This design is a nanobody directed at thioredoxin, a small protein that reduces disulfide bonds in other proteins.

Target sequence: MVSLTMFEHKDLSVKIQEAGNKLVVIDFYAVWCGPCKQIAPKIEELELQYTNVVFLKVDIDENEEIAADYDISAMPTFVFIKNGNKLDSFTGANITKLQSTVDKYL

Starting nanobody: QLQLVESGGGLVQAGGSLRLSCTASGRTRSMGWFRQGPGKEREFVALIRVKRGSIYYADSVKGRFTISRDNAKNTLYLQMNSLKSEDTAVYYCAARDANVPPKDRNFYWGKGTRVTVSS

The two are predicted to dock like this:
């Protein structure tokens, strides 16, 4: 899992471009978000199962502009991207829905 | 140091409304509300970013609470409607100092204002 810890949008764009045709899952989170902390270990387990999916984490405090550009209003929010295009998003710490959504867009 | 002064707490019946206020002594990057109920850890309620105006809510309060900010008065508000007994808590105003980098995720905290929701 790759975390963004920087000031500029270009690192996210670069990571999405580097993913090629792989599905990209972005986890928008905050360190003060209880549900985010609860789901994090389950996401790590999921990442091990799906070696052909790129999982990215975006801290909304460190990346205020990215979070605003994606219209994030609750945490966690998961955004699904393939070939640079947003396919889907949903909010909430639901690992079952996360896995089924990954399966949908592989 | 950034100082935060809350007001507006009190006793209210379930289904009722209450408005909390918090005035900051200096410029902020973001302001928000956390709460700590009896026997619980402090939890996030709502936050507003100053620059882009982005607003975040905890799922438990979405649709019932509204956060807003008066820029001229440097004052944060939390309008709490349809209050439930589980909303009983000490509510803390929190803010990020505008003069610190985004990676500094430390909040400054007020002393808190007690909200009690009776059934």

Every structure and binding change here is computed, not measured. Residues are numbered sequentially along each chain, not by an antibody scheme.

The nanobody sits across a partly nonpolar, partly acidic surface. Its Phe34, Phe44 and Phe107 gather around the target's Trp32, while its Tyr56 lies against target Ile60, Ile72, Ser73 and Met75. Alongside, binder Arg49, Lys51, Arg52, Arg96 and Arg105 form salt bridges with the target's acidic stretch from Asp59 to Asp69.

## Step 1: P102R

Could P102R cost the binder some of its grip?

Prediction: Yes, the grip loosens. Binder Pro102 only grazes target Asp61 and Glu62, whereas arginine forms a salt bridge with Glu64. However, binder Lys51 and Arg52 lose their bridges to target Glu65 and Asp69, which may outweigh the gain.

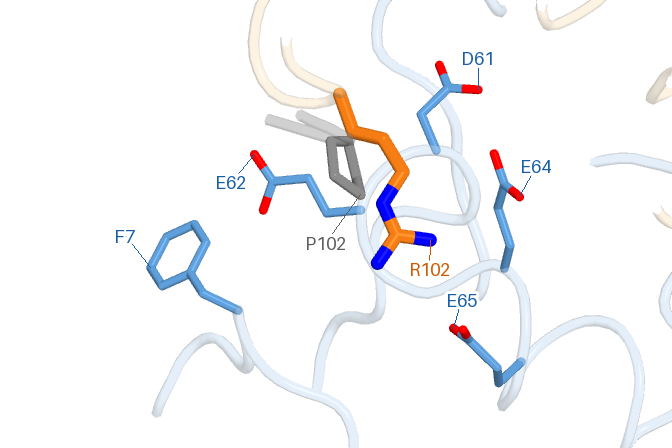
P102R near target Asp61, Glu62 and Glu64, with the old side chain gray, the new one orange and target residues blue. Only one of the repeated predictions is pictured each time, with dashes for its possible hydrogen bonds; the text counts only contacts that most of the models share.

## Step 2: R29Y, R49N, R52P, R105Y

Is this variant the better binder?

Prediction: No, far worse. The replaced arginines all touch acidic target residues, and the variant has no reliable placement. Losing so much positive charge is a plausible cause, though no single replacement can be blamed.

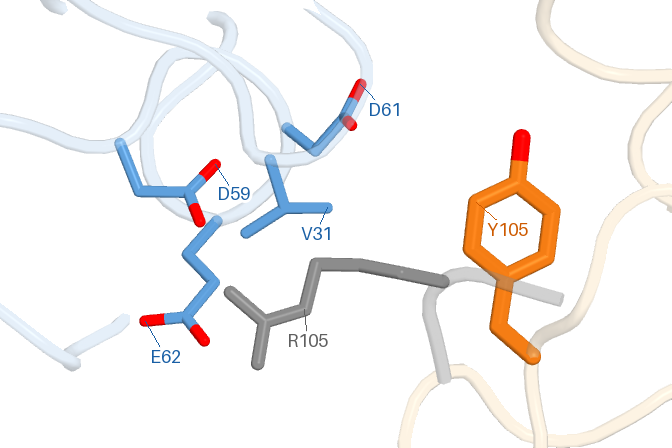
R105Y laid onto the earlier pose, near target Val31, Asp59 and Glu62.

## Step 3: R49F

What does R49F mean for binding?

Prediction: Improvement. Binder Arg49 bridges to target Asp61 and Glu64 and hydrogen-bonds to the Ile60 backbone. Phenylalanine simply rests against Ile60 and Glu64, and binder Tyr57 loses its backbone bond to target Ser73. A ring may fit beside the nonpolar isoleucine well enough to repay those losses. R49F enters the running best.

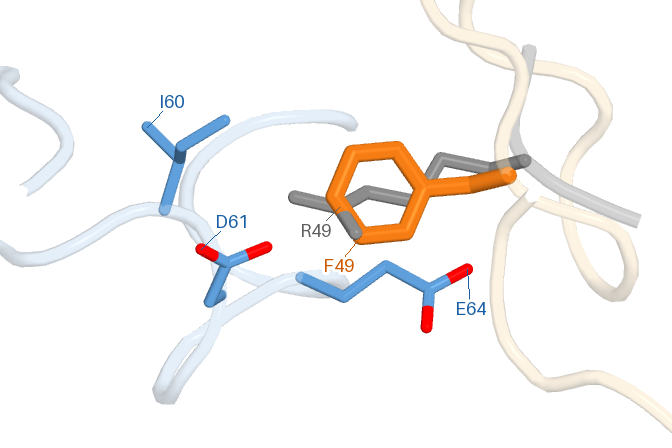
R49F beside target Ile60, Asp61 and Glu64.

## Step 4: R96Q

Does the R96Q variant hold onto the target as well as before?

Prediction: No, much less well. Binder Arg96 forms a salt bridge with target Asp61, which the shorter, neutral glutamine hardly reaches. The bridges from binder Lys51 to target Glu65 and binder Arg52 to target Asp69 also disappear, suggesting that this particular pose relies on Arg96.

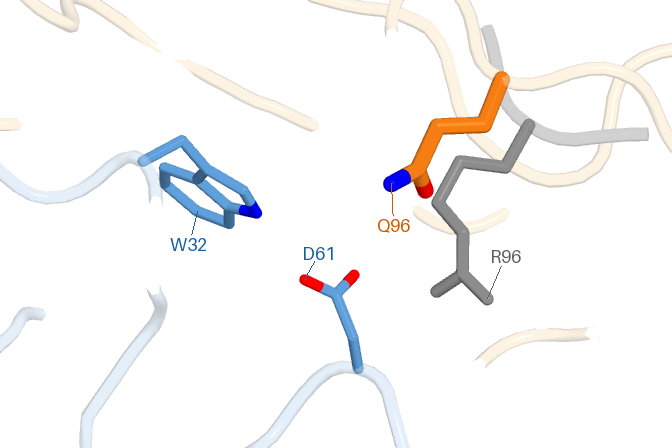
R96Q near target Trp32 and Asp61.

## Step 5: S54N, R96Q

Is binding enhanced when S54N accompanies R96Q?

Prediction: No, diminished. Binder Ser54 only brushes target Ala68, while asparagine packs there and hydrogen-bonds to the Glu64 backbone. Binder Gln96 offers target Asp61 a hydrogen bond in place of a salt bridge. The bridges to target Glu65 and Asp69 lost in step 4 go again, and the gains, including a bridge from binder Arg29 to target Glu64, apparently fall short.

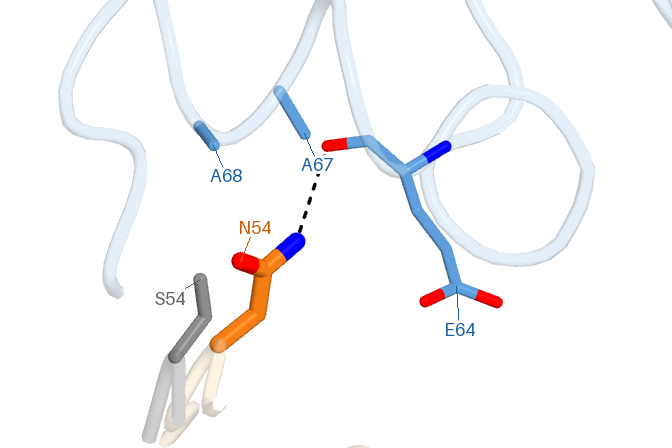
S54N beside target Glu64, Ala67 and Ala68.

## Step 6: S54N, I55K, K103S, R105K

Should this combination be avoided?

Prediction: Not necessarily; it is about neutral. Binder Lys105 preserves the arginine's salt bridges to target Asp59 and Glu62, while Ser103 gives up most of the lysine's contact with that glutamate. Binder positions 54 and 55 stay peripheral. The main charge pairs survive, which may explain the tie, and the running best is unchanged.

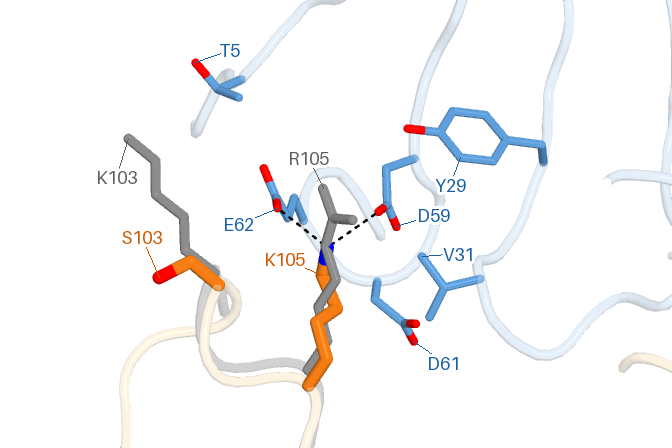
R105K and K103S near target Val31, Asp59, Asp61 and Glu62.

## Step 7: R29Y, F49N, K51V, I55G

Could these replacements weaken the binder's grip?

Prediction: Yes, severely, and no convincing complex emerges. The binder gives up the Phe49 ring against target Ile60 and Glu64, along with the lysine paired with target Glu65. Those losses look more consequential than the faint contacts of binder Arg29 and Ile55, but the effects cannot be separated.

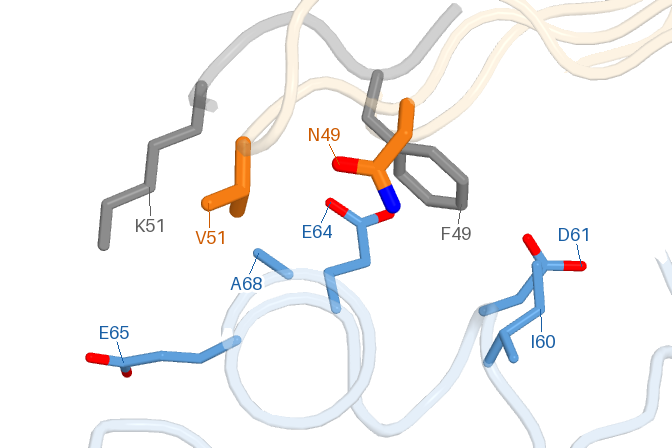
F49N and K51V near target Ile60, Glu64 and Glu65.

## Step 8: Y56V, K103N

Do Y56V and K103N make a better binder?

Prediction: No, a comparable one. Binder Val56 still reaches target Ile60, Ser73 and Met75 but loses the tyrosine's contacts with Ile72 and Ala74. Binder residue 103 moves from target Glu62 to Met6. New hydrogen bonds from binder Tyr57 and Lys62 to target Ser73 may compensate for the smaller side chain. Neither replacement is kept.

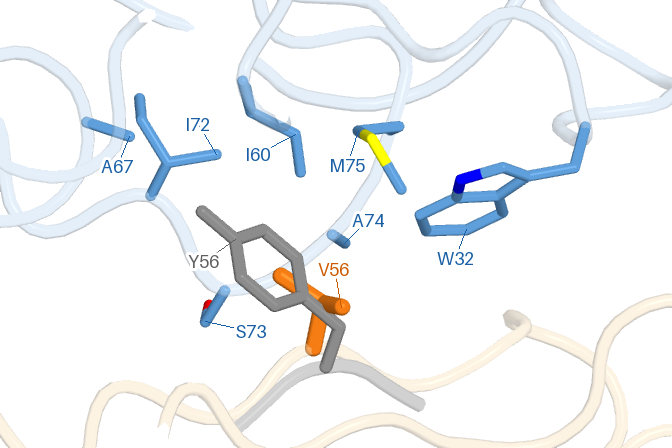
Y56V among target Ile60, Ile72, Ser73 and Met75.

## Step 9: S54Y

Which word describes the effect of S54Y on binding?

Prediction: Decline, and a large one. Tyrosine presses against target Ala68, which serine scarcely meets. Meanwhile, binder Lys51 loses its bridge to target Glu65, and binder Arg52 loses its packing on target Glu65 and Ala68. The bulky ring probably crowds its neighbors off this helix.

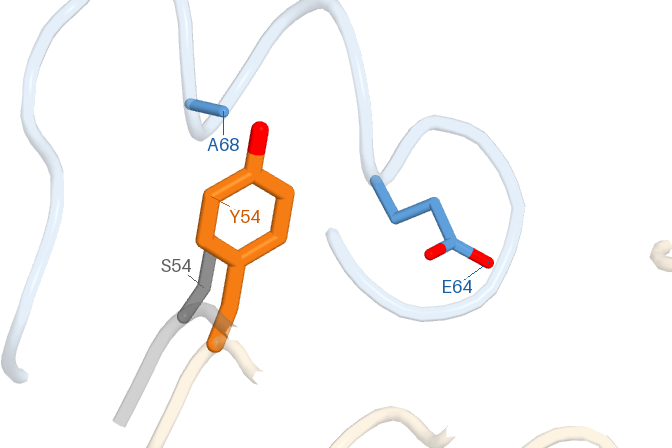
S54Y beside target Glu64 and Ala68.

## Step 10: L47T, R52S, Y56F, R105W

Does this variant still hold on as well as the running best?

Prediction: No, far less well, with no dependable pose. The binder loses arginines that pair with target Asp59, Glu62, Glu65 and Asp69, a leucine against Trp32, and a tyrosine that hydrogen-bonds to the Ile72 backbone. Any of these losses could contribute.

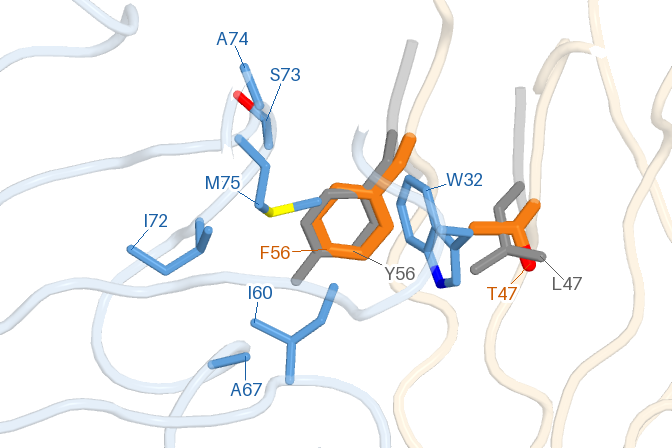
Y56F and L47T near target Trp32, Ile60, Ile72 and Met75.

## Step 11: F49H, S54N, P102S, R105K

Does this set of replacements enhance binding?

Prediction: Yes, enhanced. Binder His49 keeps a ring against target Ile60 and Glu64 and adds a hydrogen bond to Asp61. Binder Asn54 bonds to the target's Glu64 backbone, and binder Lys105 retains the bridges to target Asp59 and Glu62.

In exchange, binder Ser102 loses the proline's contact with target Met6, and binder Lys51 and Arg52 stop bridging to target Glu65. The added hydrogen bonds, including a restored one from binder Tyr57 to target Ser73, may more than cover the cost. The credit belongs to the group, and all four replacements are carried forward.

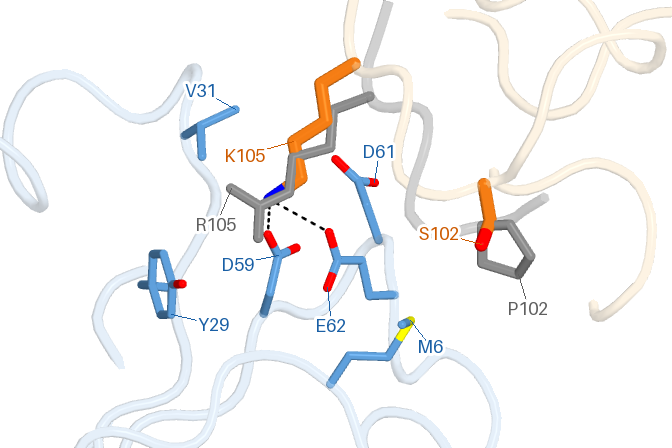
R105K and P102S near target Met6, Val31, Asp59 and Glu62.

## Step 12: R29K, L47Q, R52E, K105W

Is this a combination to avoid?

Prediction: Yes, binding drops sharply. With no trustworthy pose, only the old contacts offer clues. R52E would put a negative charge beside target Glu64 and Glu65, K105W removes the partner of target Asp59 and Glu62, and L47Q makes a neighbor of target Trp32 polar. Binder Arg29 has no consistent contact to lose.

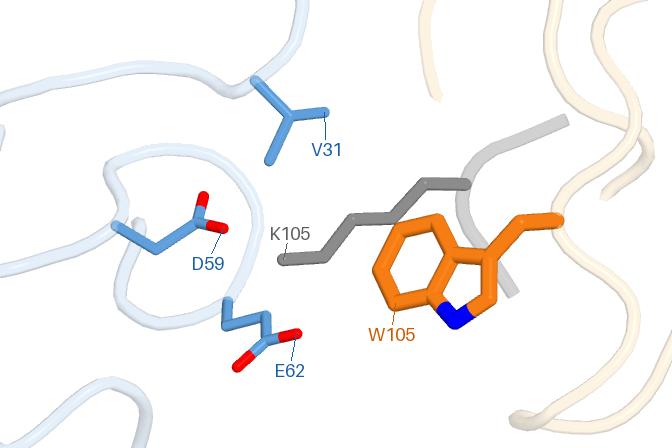
K105W laid onto the earlier pose, near target Val31, Asp59 and Glu62.

## Step 13: H49F, K105G

Could H49F with K105G loosen the grip?

Prediction: Yes, greatly. Binder Phe49 still packs but cannot make histidine's hydrogen bond to target Asp61. Glycine has no side chain to replace lysine's contacts with target Val31, Asp59 and Glu62. Both changes may matter, and the return of salt bridges to target Glu65 does not rescue the variant.

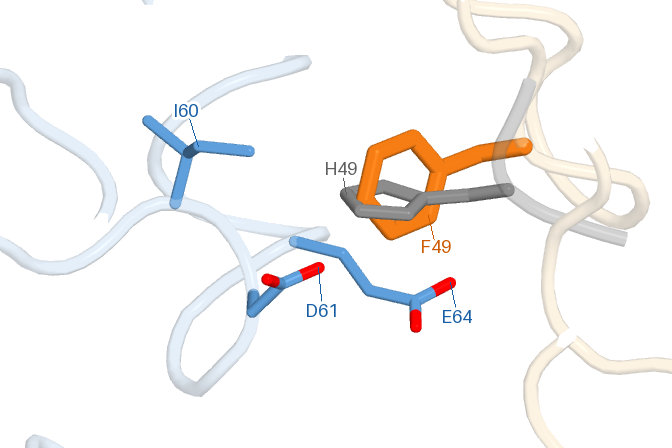
H49F beside target Ile60, Asp61 and Glu64.

## Step 14: K105T

Is the K105T variant the better binder here?

Prediction: No, worse. Threonine still touches target Val31 but loses the salt bridges to Asp59 and Glu62. A new hydrogen bond from binder Ser102 to target Glu62 is not enough. Because the replacement comes alone, it is good evidence that binder position 105 needs a long, positive side chain.

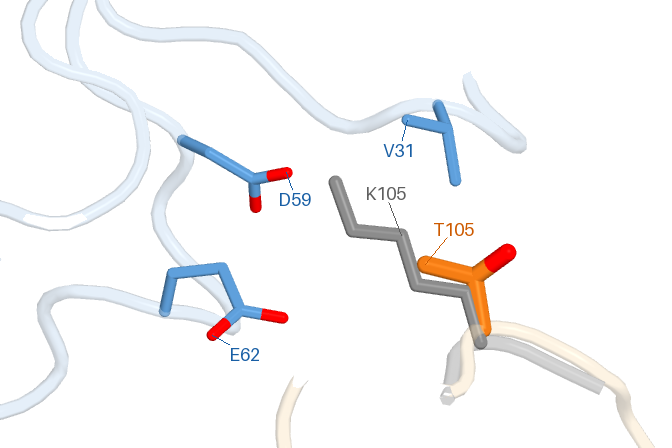
K105T near target Val31, Asp59 and Glu62.

## Step 15: R52L, R96Q

What do R52L and R96Q bring to binding?

Prediction: Improvement. Binder Leu52 lies against target Glu64 and Glu65, as the arginine does. Binder Gln96 hydrogen-bonds to target Asp61, which the arginine by now only grazes, and binder Asn54 gains packing on target Ala68.

Unlike in step 4, neither arginine has a salt bridge to surrender, which may be why R96Q is now acceptable. Both replacements join the running best, their separate contributions unknown.

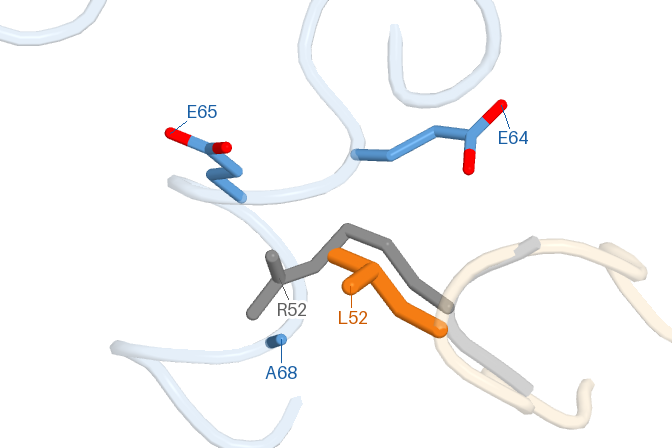
R52L beside target Glu64, Glu65 and Ala68.

## Step 16: I55E

Does the binder hold on as well with I55E?

Prediction: No, less well. Either side chain merely skims target Ile72 and Ser73, so local contacts do not explain the result. Binder Gln96 does lose its bond to target Asp61, and extra negative charge may be unwelcome near this acidic surface.

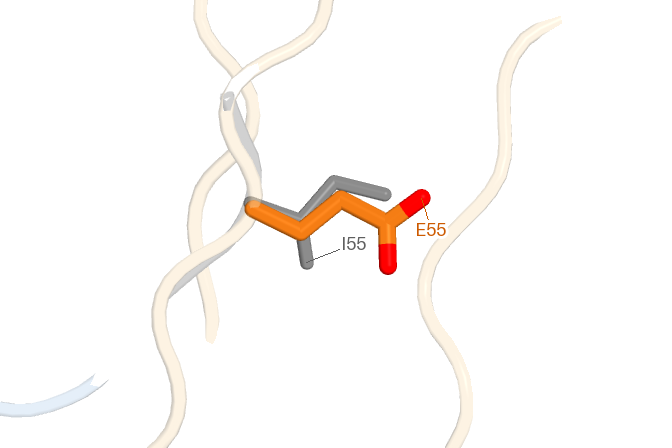
I55E, with no target residue close enough to be drawn.

## Step 17: N54H

Is binding enhanced by N54H?

Prediction: No, diminished. Histidine keeps the contact with target Ala68, reaches Asp71 and hydrogen-bonds to the Ile72 backbone, but gives up asparagine's bond to the Glu64 backbone. The smaller amide seems to suit this helix better than a ring does.

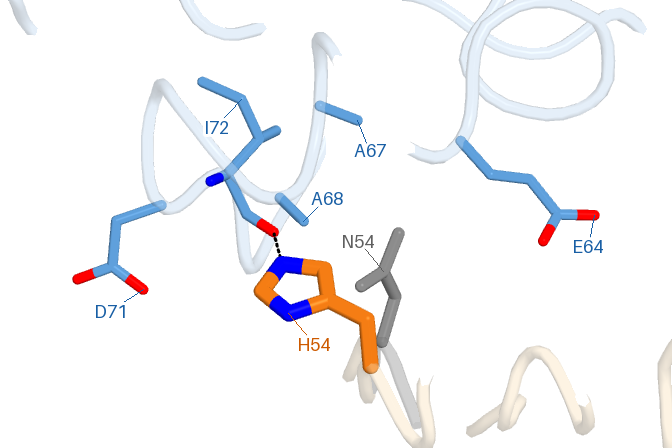
N54H among target Glu64, Ala68, Asp71 and Ile72.

## Step 18: N54F

Should N54F be avoided?

Prediction: Yes, binding falls steeply, leaving no credible pose. Phenylalanine cannot reproduce asparagine's hydrogen bond to the target's Glu64 backbone, and it adds bulk beside Ala68. Since tyrosine and histidine also fare poorly while serine is tolerated, size is the likely problem.

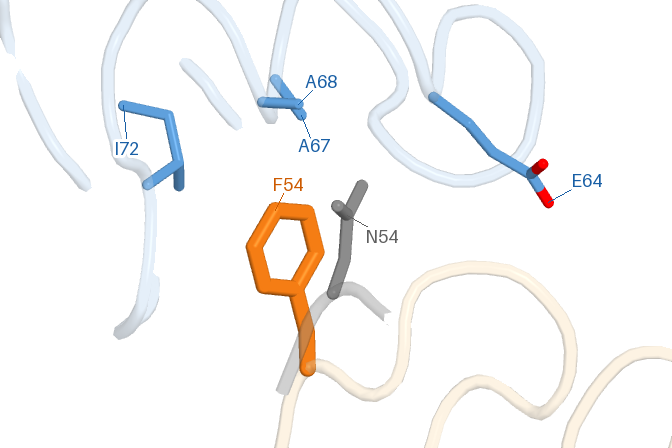
N54F near target Glu64, Ala67, Ala68 and Ile72.

## Step 19: L47I, H49P, Y56L, F107P

Could these replacements cost the binder some grip?

Prediction: Yes, a great deal, and its placement becomes uncertain. They alter contacts with target Trp32, remove the histidine bonded to Asp61, and shrink the side chain against Ile60 and Met75. The prolines may also distort the binder's backbone.

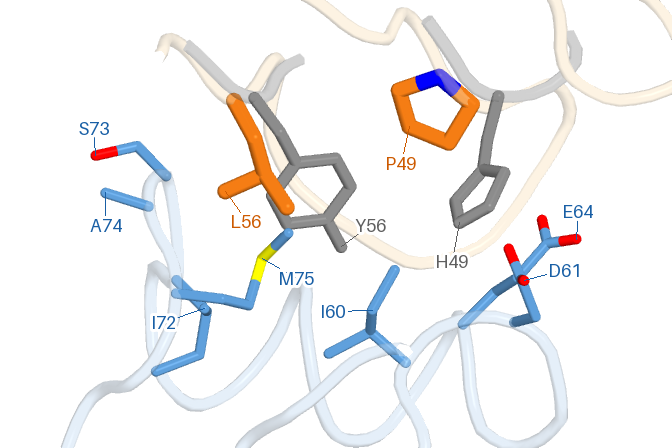
Y56L and H49P laid onto the earlier pose, near target Ile60, Asp61, Glu64 and Met75.

## What this target wants

The best design overall comes from step 15. It carries R49H, R52L, S54N, R96Q, P102S and R105K, and is predicted to bind far better than the start, through a confidently modelled interface.

Final nanobody: QLQLVESGGGLVQAGGSLRLSCTASGRTRSMGWFRQGPGKEREFVALIHVKLGNIYYADSVKGRFTISRDNAKNTLYLQMNSLKSEDTAVYYCAAQDANVPSKDKNFYWGKGTRVTVSS

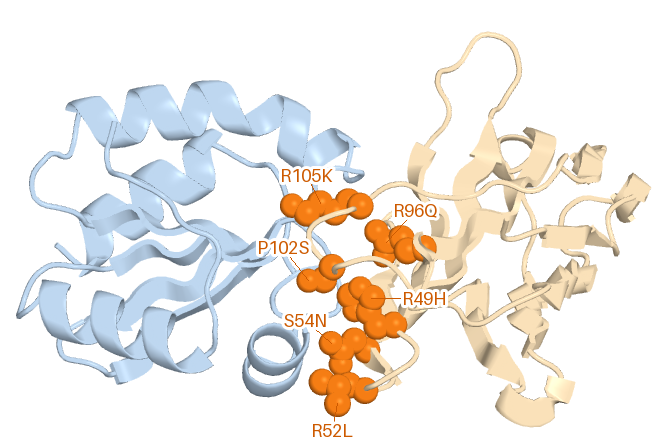
The final complex, with the target pale blue, the binder pale orange and side chains that differ from the start as orange spheres.

The predictions favor nonpolar packing combined with well-placed polar contacts. Binder Phe34, Phe44, Leu47 and Phe107 surround target Trp32, although none is tested alone. Binder Tyr56 covers target Ile60 and Met75, where valine also serves in one combination, and binder Tyr57 and Lys62 hydrogen-bond to target Ser73.

Along the acidic stretch, the favored binder has lysine or arginine at 105 for target Asp59 and Glu62, a ring at 49 against target Ile60, and a small polar residue at 54 for the target's Glu64 backbone. Its His49 and Gln96 both hydrogen-bond to target Asp61, though glutamine appears in an improved design only alongside binder Leu52 in the remodelled interface.

The predictions disfavor rings at binder position 54, glutamate at 55, arginine at 102, an uncharged 105, and replacing several established contacts with very different chemistry at once. Even on this acidic surface, the placement of positive charge appears to matter more than its amount.